# Shaping a minibinder for the decarboxylase CPUR_05434

The binder covered a mostly helical surface on the fungal decarboxylase CPUR_05434. Methionines, a valine, a proline and aromatic rings offered nonpolar places to pack, interspersed with polar and charged side chains. A 67-residue minibinder lay across this surface with two helices.

Target sequence: MKMGMAKHSPRNKEYLCLTICGYRKEGMSEEAYRNHMVNVSAPMTKDLMVKYGIRRWTQIHNQNATRALMAELFDPQMCRLADFDCFSQVVFDNIEDYKRMKQDPWYKKHLMHDHEMFADTKRSMMTIGWIKEFVVDGKAV

Starting binder sequence: SSSDNVTPEQLLQNMKNFVEMLAKDEAEQQKRGGGDAPYTPEENKKFLEKLMKKYEEFVEDMKEELQ

The predicted pose of the binder on its target:
Amino acid sequence: MKMGMAKHSPRNKEYLCLTICGYRKEGMSEEAYRNHMVNVSAPMTKDLMVKYGIRRWTQIHNQNATRALMAELFDPQMCRLADFDCFSQVVFDNIEDYKRMKQDPWYKKHLMHDHEMFADTKRSMMTIGWIKEFVVDGKAV
Amino acid sequence: SSSDNVTPEQLLQNMKNFVEMLAKDEAEQQKRGGGDAPYTPEENKKFLEKLMKKYEEFVEDMKEELQ
Repeated sequence: MKMGMAKHSPRNKEYLCLTICGYRKEGMSEEAYRNHMVNVSAPMTKDLMVKYGIRRWTQIHNQNATRALMAELFDPQMCRLADFDCFSQVVFDNIEDYKRMKQDPWYKKHLMHDHEMFADTKRSMMTIGWIKEFVVDGKAV
Repeated sequence: SSSDNVTPEQLLQNMKNFVEMLAKDEAEQQKRGGGDAPYTPEENKKFLEKLMKKYEEFVEDMKEELQ
């Protein structure tokens, strides 16, 4: 009988998060950019991500309507605003899972160059770090 | 759940919709005074046709994988 909570909750394990800070191609509308990523790229890719143990894949689309909301949150002590069009975040246990996915023949045939259709890869940036969660769906964790 | 995933047919429609949006964006650039567009209409048409063929190949492979 357990004492009311598991000693090894999955939420206590630390995962890596790769963040792609993306810019859309010159001349592409923000509507077309988001549409491709959500309705084309993600459906093409997510099953392969599941195959290789990706824990989470999320996107944040910074469109004009949401950028305007920053005026309601203005803070004179922290007023520098980033201008990336999207943050795409992939969460995984270890770097080797991500690397194995990119070596999959399906990835190489269909997915490796998909970003060239919508992304300005010369300006886009990447970072990788540890993800930690404290509130999920309105509940402290 | 299979109900949360798009079917191959729906995915192909999404791909067609995206190609249409690209064509619309290019037309808007031409309309706005012909700023220095990077491609001619003929080049853009060839690009979009090539893109659609790649999408059709993906969907056919997807259908074969699901069988």

A script chose the swaps, always applying them to the binder, and each design was built from and compared with the best design so far. All structures and binding effects here were computed, not measured.

## 1. Asn17 to Asp, Gln29 to Glu, Gly33 to Leu, Met62 to Lys

Binder Asn17 and Gly33 had no lasting target contact, while Gln29 grazed the target's Gly27 and Met62 its Trp106. Together, the swaps improved predicted binding and were carried forward.

Lys62 formed a salt bridge with target Asp47 and rested against Trp106, while Glu29 settled onto Gly27. The new charge pair is a plausible explanation, although no swap was tested alone.

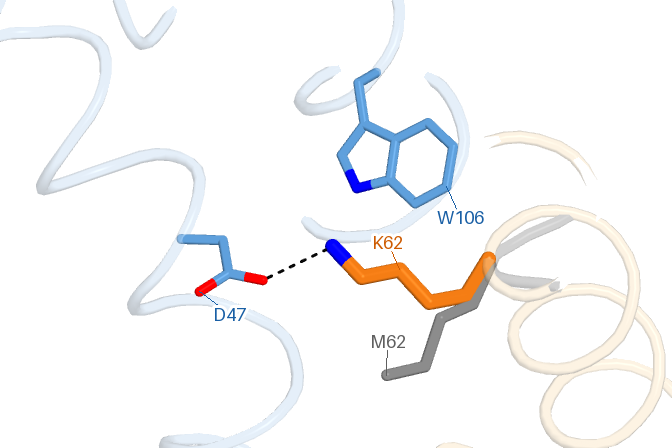
Met62 to Lys beside target Asp47 and Trp106, with the old side chain gray, the new one orange and target residues blue. These views use one predicted model apiece and draw its polar contacts as dashes; a bond that most other predictions lack is treated as absent in the text.

## 2. Asp4 to Ala, Lys54 to Leu, Tyr55 to Ala

Binder Tyr55 hydrogen-bonded to target His36 and lay against Val40; Asp4 and Lys54 only brushed the target's Lys46 and Met117, respectively. Predicted binding was sharply reduced, and the swaps were discarded.

Leu54 gained packing against Met117, but Ala55 had no lasting contact. Losing the tyrosine's ring and hydroxyl probably outweighed that gain.

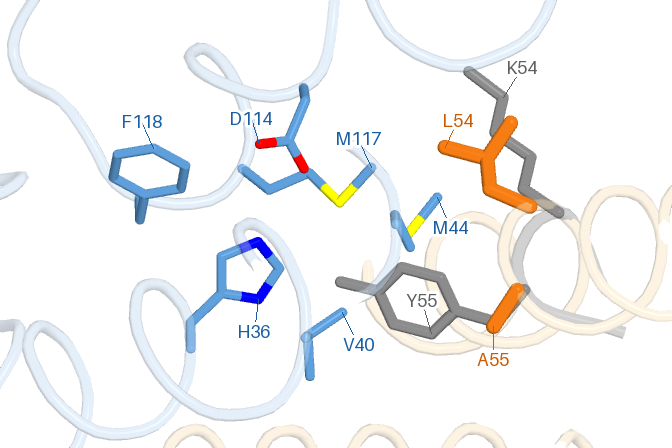
Tyr55 to Ala and Lys54 to Leu, with target His36, Val40 and Met117.

## 3. Glu9 to Asp

Glu9, in the binder's first helix, made no persistent contact with the target. Shortening it left predicted binding essentially unchanged, and the swap was not kept. Asp9 likewise stayed clear of the target and carried the same charge, which may explain the indifference.

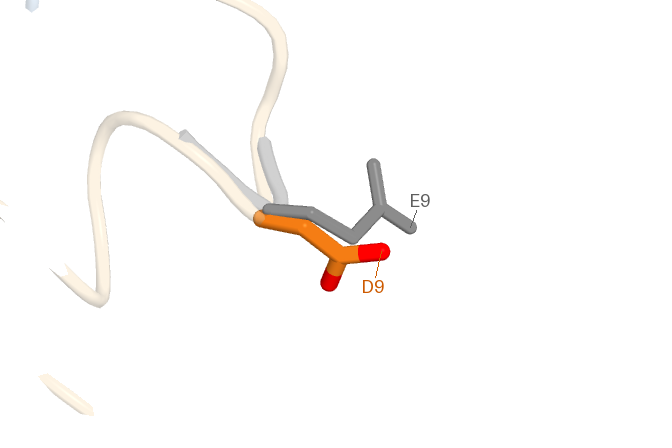
Glu9 to Asp, with no target residue near enough to show.

## 4. Met21 to Leu, Glu29 to Gln, Asp61 to Glu

Binder Met21 sat against target Glu31, Ala32 and Asn35, and Glu29 against Gly27. In the second helix, Asp61 touched the target's Trp106 and His110, hydrogen-bonding to the latter, and paired with Lys109. Predicted binding improved, making this the best design so far.

Leu21 kept the same neighbors, Gln29 eased away from Gly27, and Glu61 preserved the polar links. Elsewhere, binder Phe18, Phe47 and Tyr55 gained packing on target Met28, Phe118 and Met44, respectively, although Tyr55 lost its bond to His36 and Lys62 left Trp106. Better nonpolar packing may have helped, but no single swap can claim it.

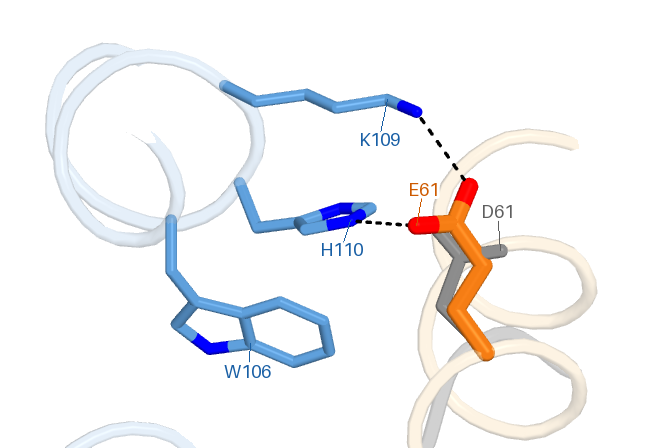
Asp61 to Glu among target Trp106, Lys109 and His110.

## 5. Glu26 to Met

Glu26 lay in the binder's first helix without a regular target partner. The swap improved predicted binding and was retained.

Met26 had no such partner either. Binder Asn5 gained a hydrogen bond to target Lys46, and Tyr55 regained its bond to His36, but the contacts do not explain how the swap brought this about.

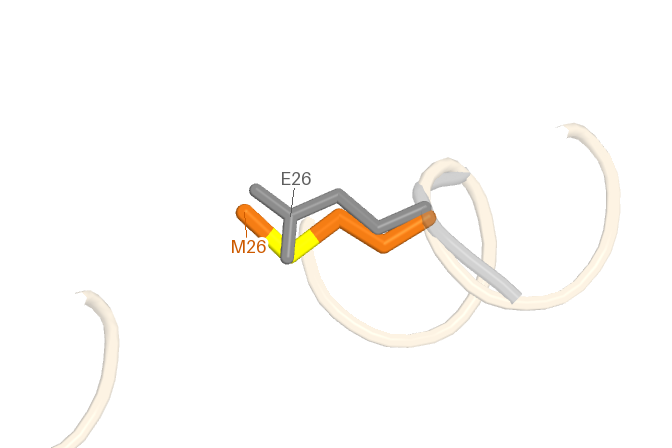
Glu26 to Met, with no target residue in drawing range.

## 6. Asp25 to Asn, Phe47 to His, Phe58 to Ile, Glu61 to Pro

Binder Asp25 hydrogen-bonded to target Ser29. Phe47 covered the target's Met117 and Phe118, Phe58 its Met44, Trp106 and His110, and Glu61 engaged its Trp106, Lys109 and His110. Predicted binding was greatly reduced, and the design was dropped.

The binder could no longer be placed reliably, so its contacts were unknown. Proline may have disrupted the second helix, but several interface residues changed at once.

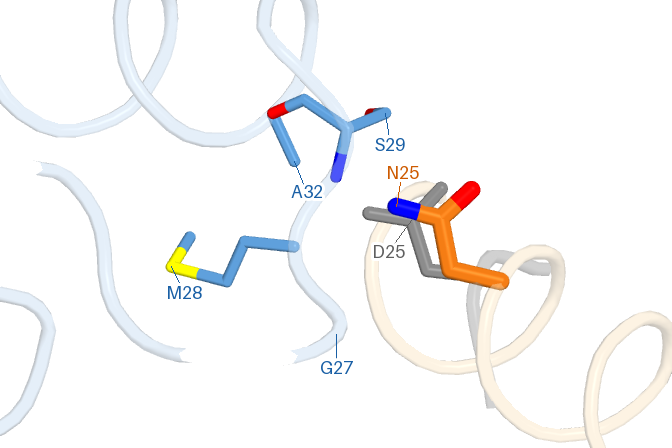
Asp25 to Asn, overlaid on the earlier design's pose near target Gly27, Met28, Ser29 and Ala32.

## 7. Phe47 to Thr, Leu51 to Ile, Glu61 to Gln

Binder Phe47 and Leu51 shared the target's Met117 and Phe118, while Glu61 formed a salt bridge with Lys109. A large reduction in predicted binding ruled this combination out.

Ile51 kept both partners, but Thr47 only skimmed Met117, and Gln61 held Lys109 by a hydrogen bond instead. The missing ring and the missing charge could both have contributed.

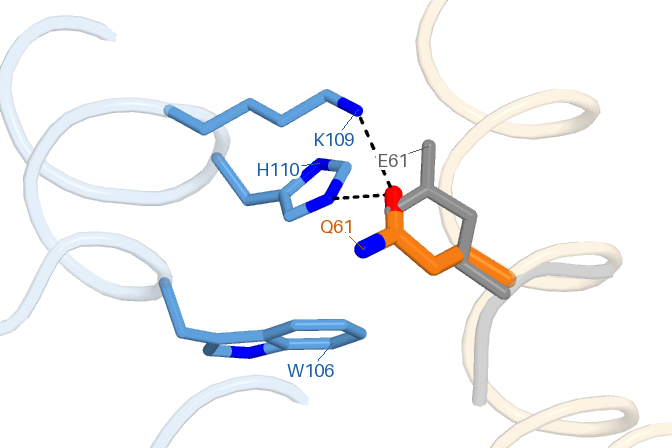
Glu61 to Gln beside target Trp106, Lys109 and His110.

## 8. Leu21 to Lys

Binder Leu21 nestled against target Glu31, Ala32 and Asn35. This swap alone reduced predicted binding steeply, so leucine stayed.

Lys21 found no stable partner, not even the oppositely charged Glu31, and binder Phe18 lost touch with target Val40 and Phe118. Despite its polar neighbors, this position seemed to need nonpolar packing.

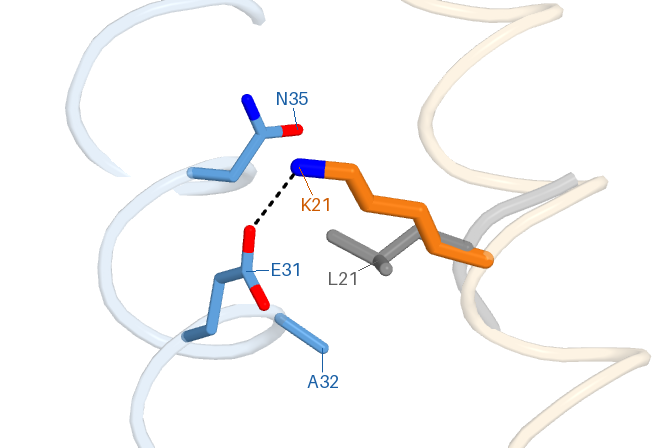
Leu21 to Lys beside target Glu31, Ala32 and Asn35.

## 9. Asp25 to Phe

Binder Asp25 hydrogen-bonded to both the backbone and the side chain of Ser29, in a target loop. With phenylalanine, predicted binding was severely reduced, and the swap was rejected.

No dependable binding arrangement emerged. A phenyl ring cannot reproduce those hydrogen bonds, and its bulk probably suited the loop poorly.

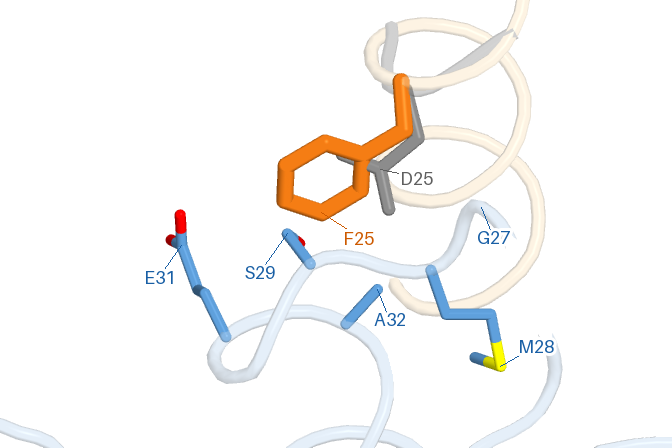
Asp25 to Phe, overlaid on the earlier design's pose near target Met28, Ser29 and Glu31.

## 10. Leu51 to Tyr

Leu51, in the binder's second helix, leaned on target Met117 and Phe118. Predicted binding was much reduced, and leucine was retained.

Tyr51 gained a hydrogen bond to target Glu116 and still met Met117, but both it and binder Phe47 lost Phe118. Binder Phe18 and Tyr55 also lost packing. The larger side chain likely disturbed a close fit, at a cost the new bond could not repay.

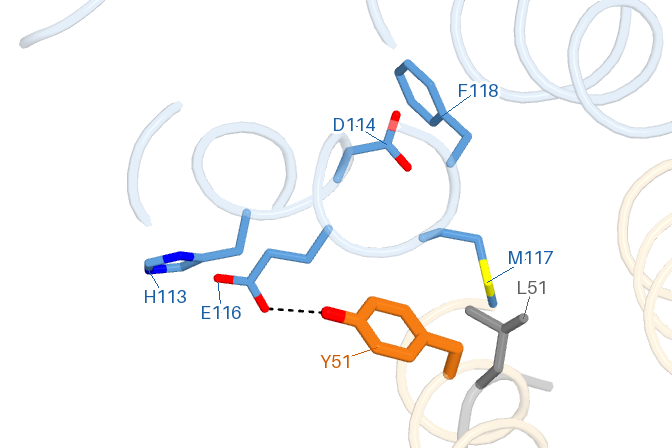
Leu51 to Tyr near target Glu116, Met117 and Phe118.

## 11. Met15 to Leu, Phe47 to Arg, Glu65 to Ser

Binder Met15 spanned target Val40 and Met44, Phe47 covered Met117 and Phe118, and Glu65 just reached Trp106. These swaps strongly reduced predicted binding and were set aside.

Leu15 kept only Val40, Arg47 kept only Met117, and Ser65 had no lasting contact. Thinner nonpolar packing from both helices was the likely cost.

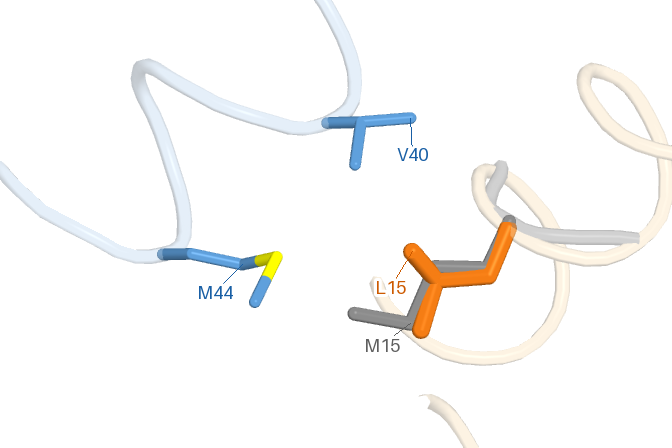
Met15 to Leu beside target Val40 and Met44.

## 12. Asp25 to Gly, Glu61 to Ala, Glu65 to Arg

Binder Asp25 bonded to target Ser29 and Glu61 to Lys109 and His110, while Glu65 brushed Trp106. The result was heavily reduced predicted binding, and nothing was carried forward.

Gly25 let go of the target. Ala61 and Arg65 both lay against Trp106, but that apparently could not replace the polar links lost at two separate sites.

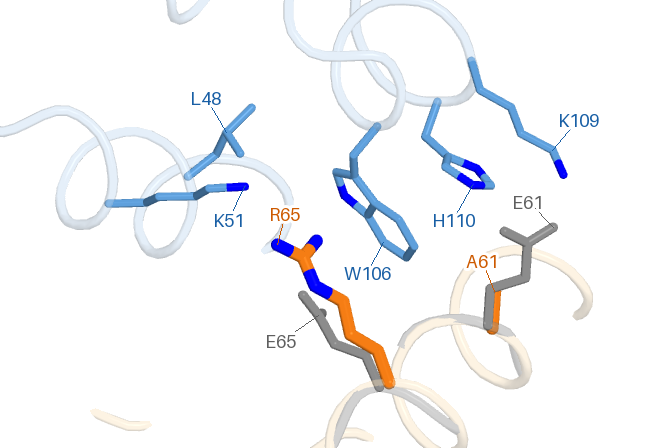
Glu61 to Ala and Glu65 to Arg near target Trp106, Lys109 and His110.

## 13. Leu11 to Phe, Phe47 to Trp, Glu61 to Ala, Lys62 to Arg

Binder Leu11 touched target Pro43, and Phe47 touched Met117 and Phe118. Glu61 and Lys62 formed salt bridges with the target's Lys109 and Asp47, respectively. Predicted binding was reduced by a wide margin, so the best design so far stood.

Phe11, Trp47 and Arg62 all kept their partners; Phe11 added target Met44, and Arg62 added Trp106 and the Pro43 backbone. Ala61, however, lost Lys109 and His110. That loss is a reasonable suspect, although crowding by the larger side chains is also possible.

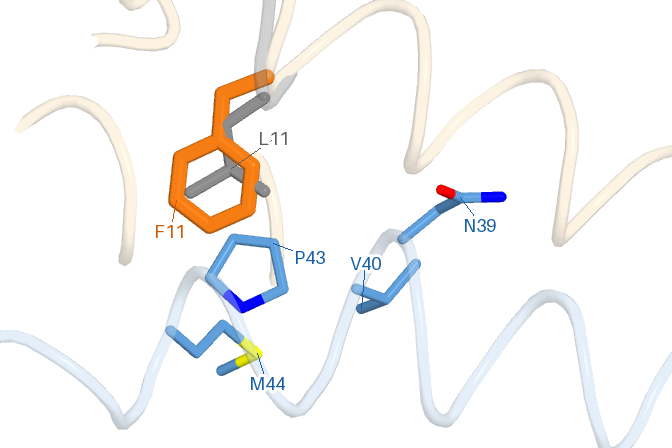
Leu11 to Phe near target Asn39, Val40, Pro43 and Met44.

## 14. Val6 to Ile, Arg32 to Lys, Glu61 to Asp

Val6, in a binder loop, rested on target Pro43. Binder Arg32 had no regular partner, and Glu61 engaged the target's Trp106, Lys109 and His110. Predicted binding came out about the same, and the swaps were not adopted.

Ile6 still met Pro43, Lys32 stayed free, and Asp61 kept the salt bridge and hydrogen bond. Either acidic side chain seemed adequate there.

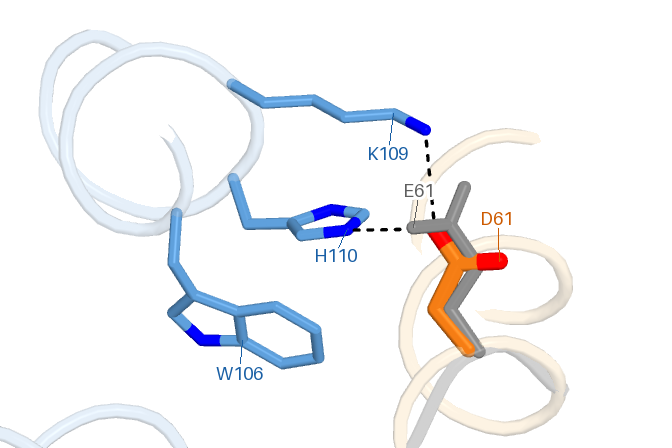
Glu61 to Asp among target Trp106, Lys109 and His110.

## 15. Leu21 to His

Binder Leu21 fitted against target Glu31, Ala32 and Asn35. Histidine reduced predicted binding drastically and was not kept.

His21 held none of those contacts, and binder Leu22 and Phe47 both lost target Phe118. As with lysine, a polar replacement appeared unable to pack as leucine or methionine had.

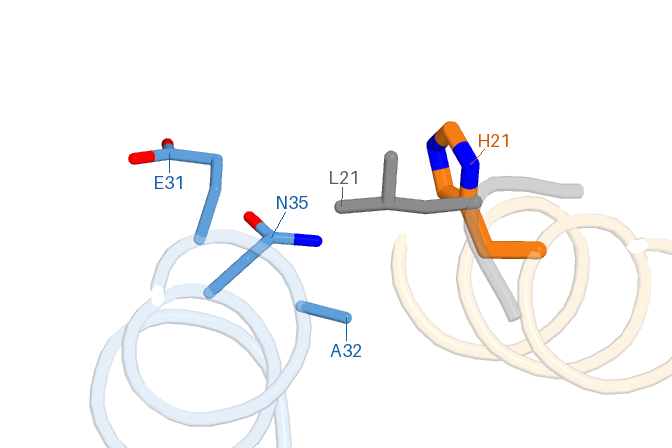
Leu21 to His beside target Glu31, Ala32 and Asn35.

## 16. Phe18 to Leu, Leu22 to Glu, Glu61 to Lys

Binder Phe18 sat among target Met28, Ala32, His36, Val40 and Phe118. Leu22 shared Met28 and Phe118, and Glu61 paired with Lys109. Predicted binding was greatly reduced, and the swaps were abandoned.

The binder's placement was too uncertain to read contacts from. Removing a central ring, putting a charge against nonpolar residues and facing lysine with lysine could each have hurt.

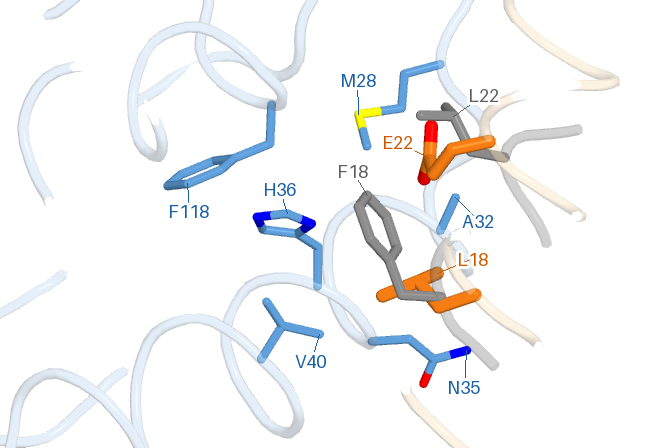
Phe18 to Leu and Leu22 to Glu, with target Met28, His36, Val40 and Phe118.

## The best design and what this target wants

Design 5 was the best overall, with a confidently modelled interface and predicted binding greatly improved over the start. It carried Asn17 to Asp, Met21 to Leu, Glu26 to Met, Gly33 to Leu, Asp61 to Glu and Met62 to Lys; position 29 had returned to glutamine.

Final binder sequence: SSSDNVTPEQLLQNMKDFVELLAKDMAEQQKRLGGDAPYTPEENKKFLEKLMKKYEEFVEEKKEELQ

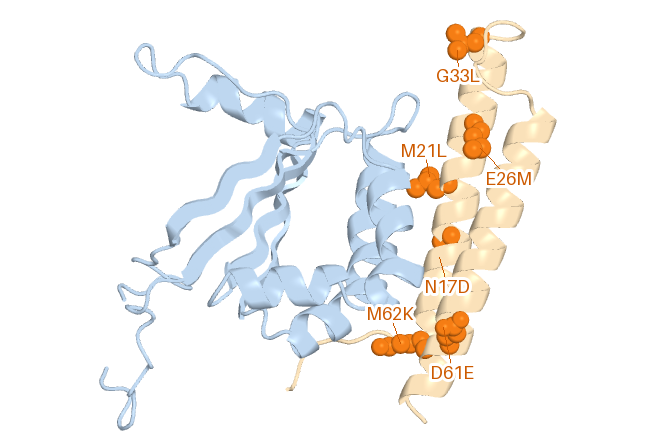
The final complex, with the target pale blue, the binder pale orange and side chains that differ from the start as orange spheres.

The predictions favor a closely fitted nonpolar face. On the binder's first helix, that means Met15 against target Val40 and Met44, Phe18 and Leu22 against Met28 and Phe118, and leucine or methionine at 21. On the second, it means Phe47 and Leu51 over target Met117 and Phe118, Phe58 against Met44 and Trp106, and Tyr55 combining packing with hydrogen bonds to His36 and Asp114.

Around that face, they favor polar anchors: binder Asp25 for target Ser29, an acid at 61 for Lys109 and His110, and probably a positive charge at 62 for Asp47.

Single swaps argue most directly against lysine or histidine at 21, phenylalanine at 25 and tyrosine at 51; the other preferences rest on grouped swaps and modelled contacts. Overall, the predictions favor keeping the aromatic rings and polar anchors over trading them for extra contacts elsewhere.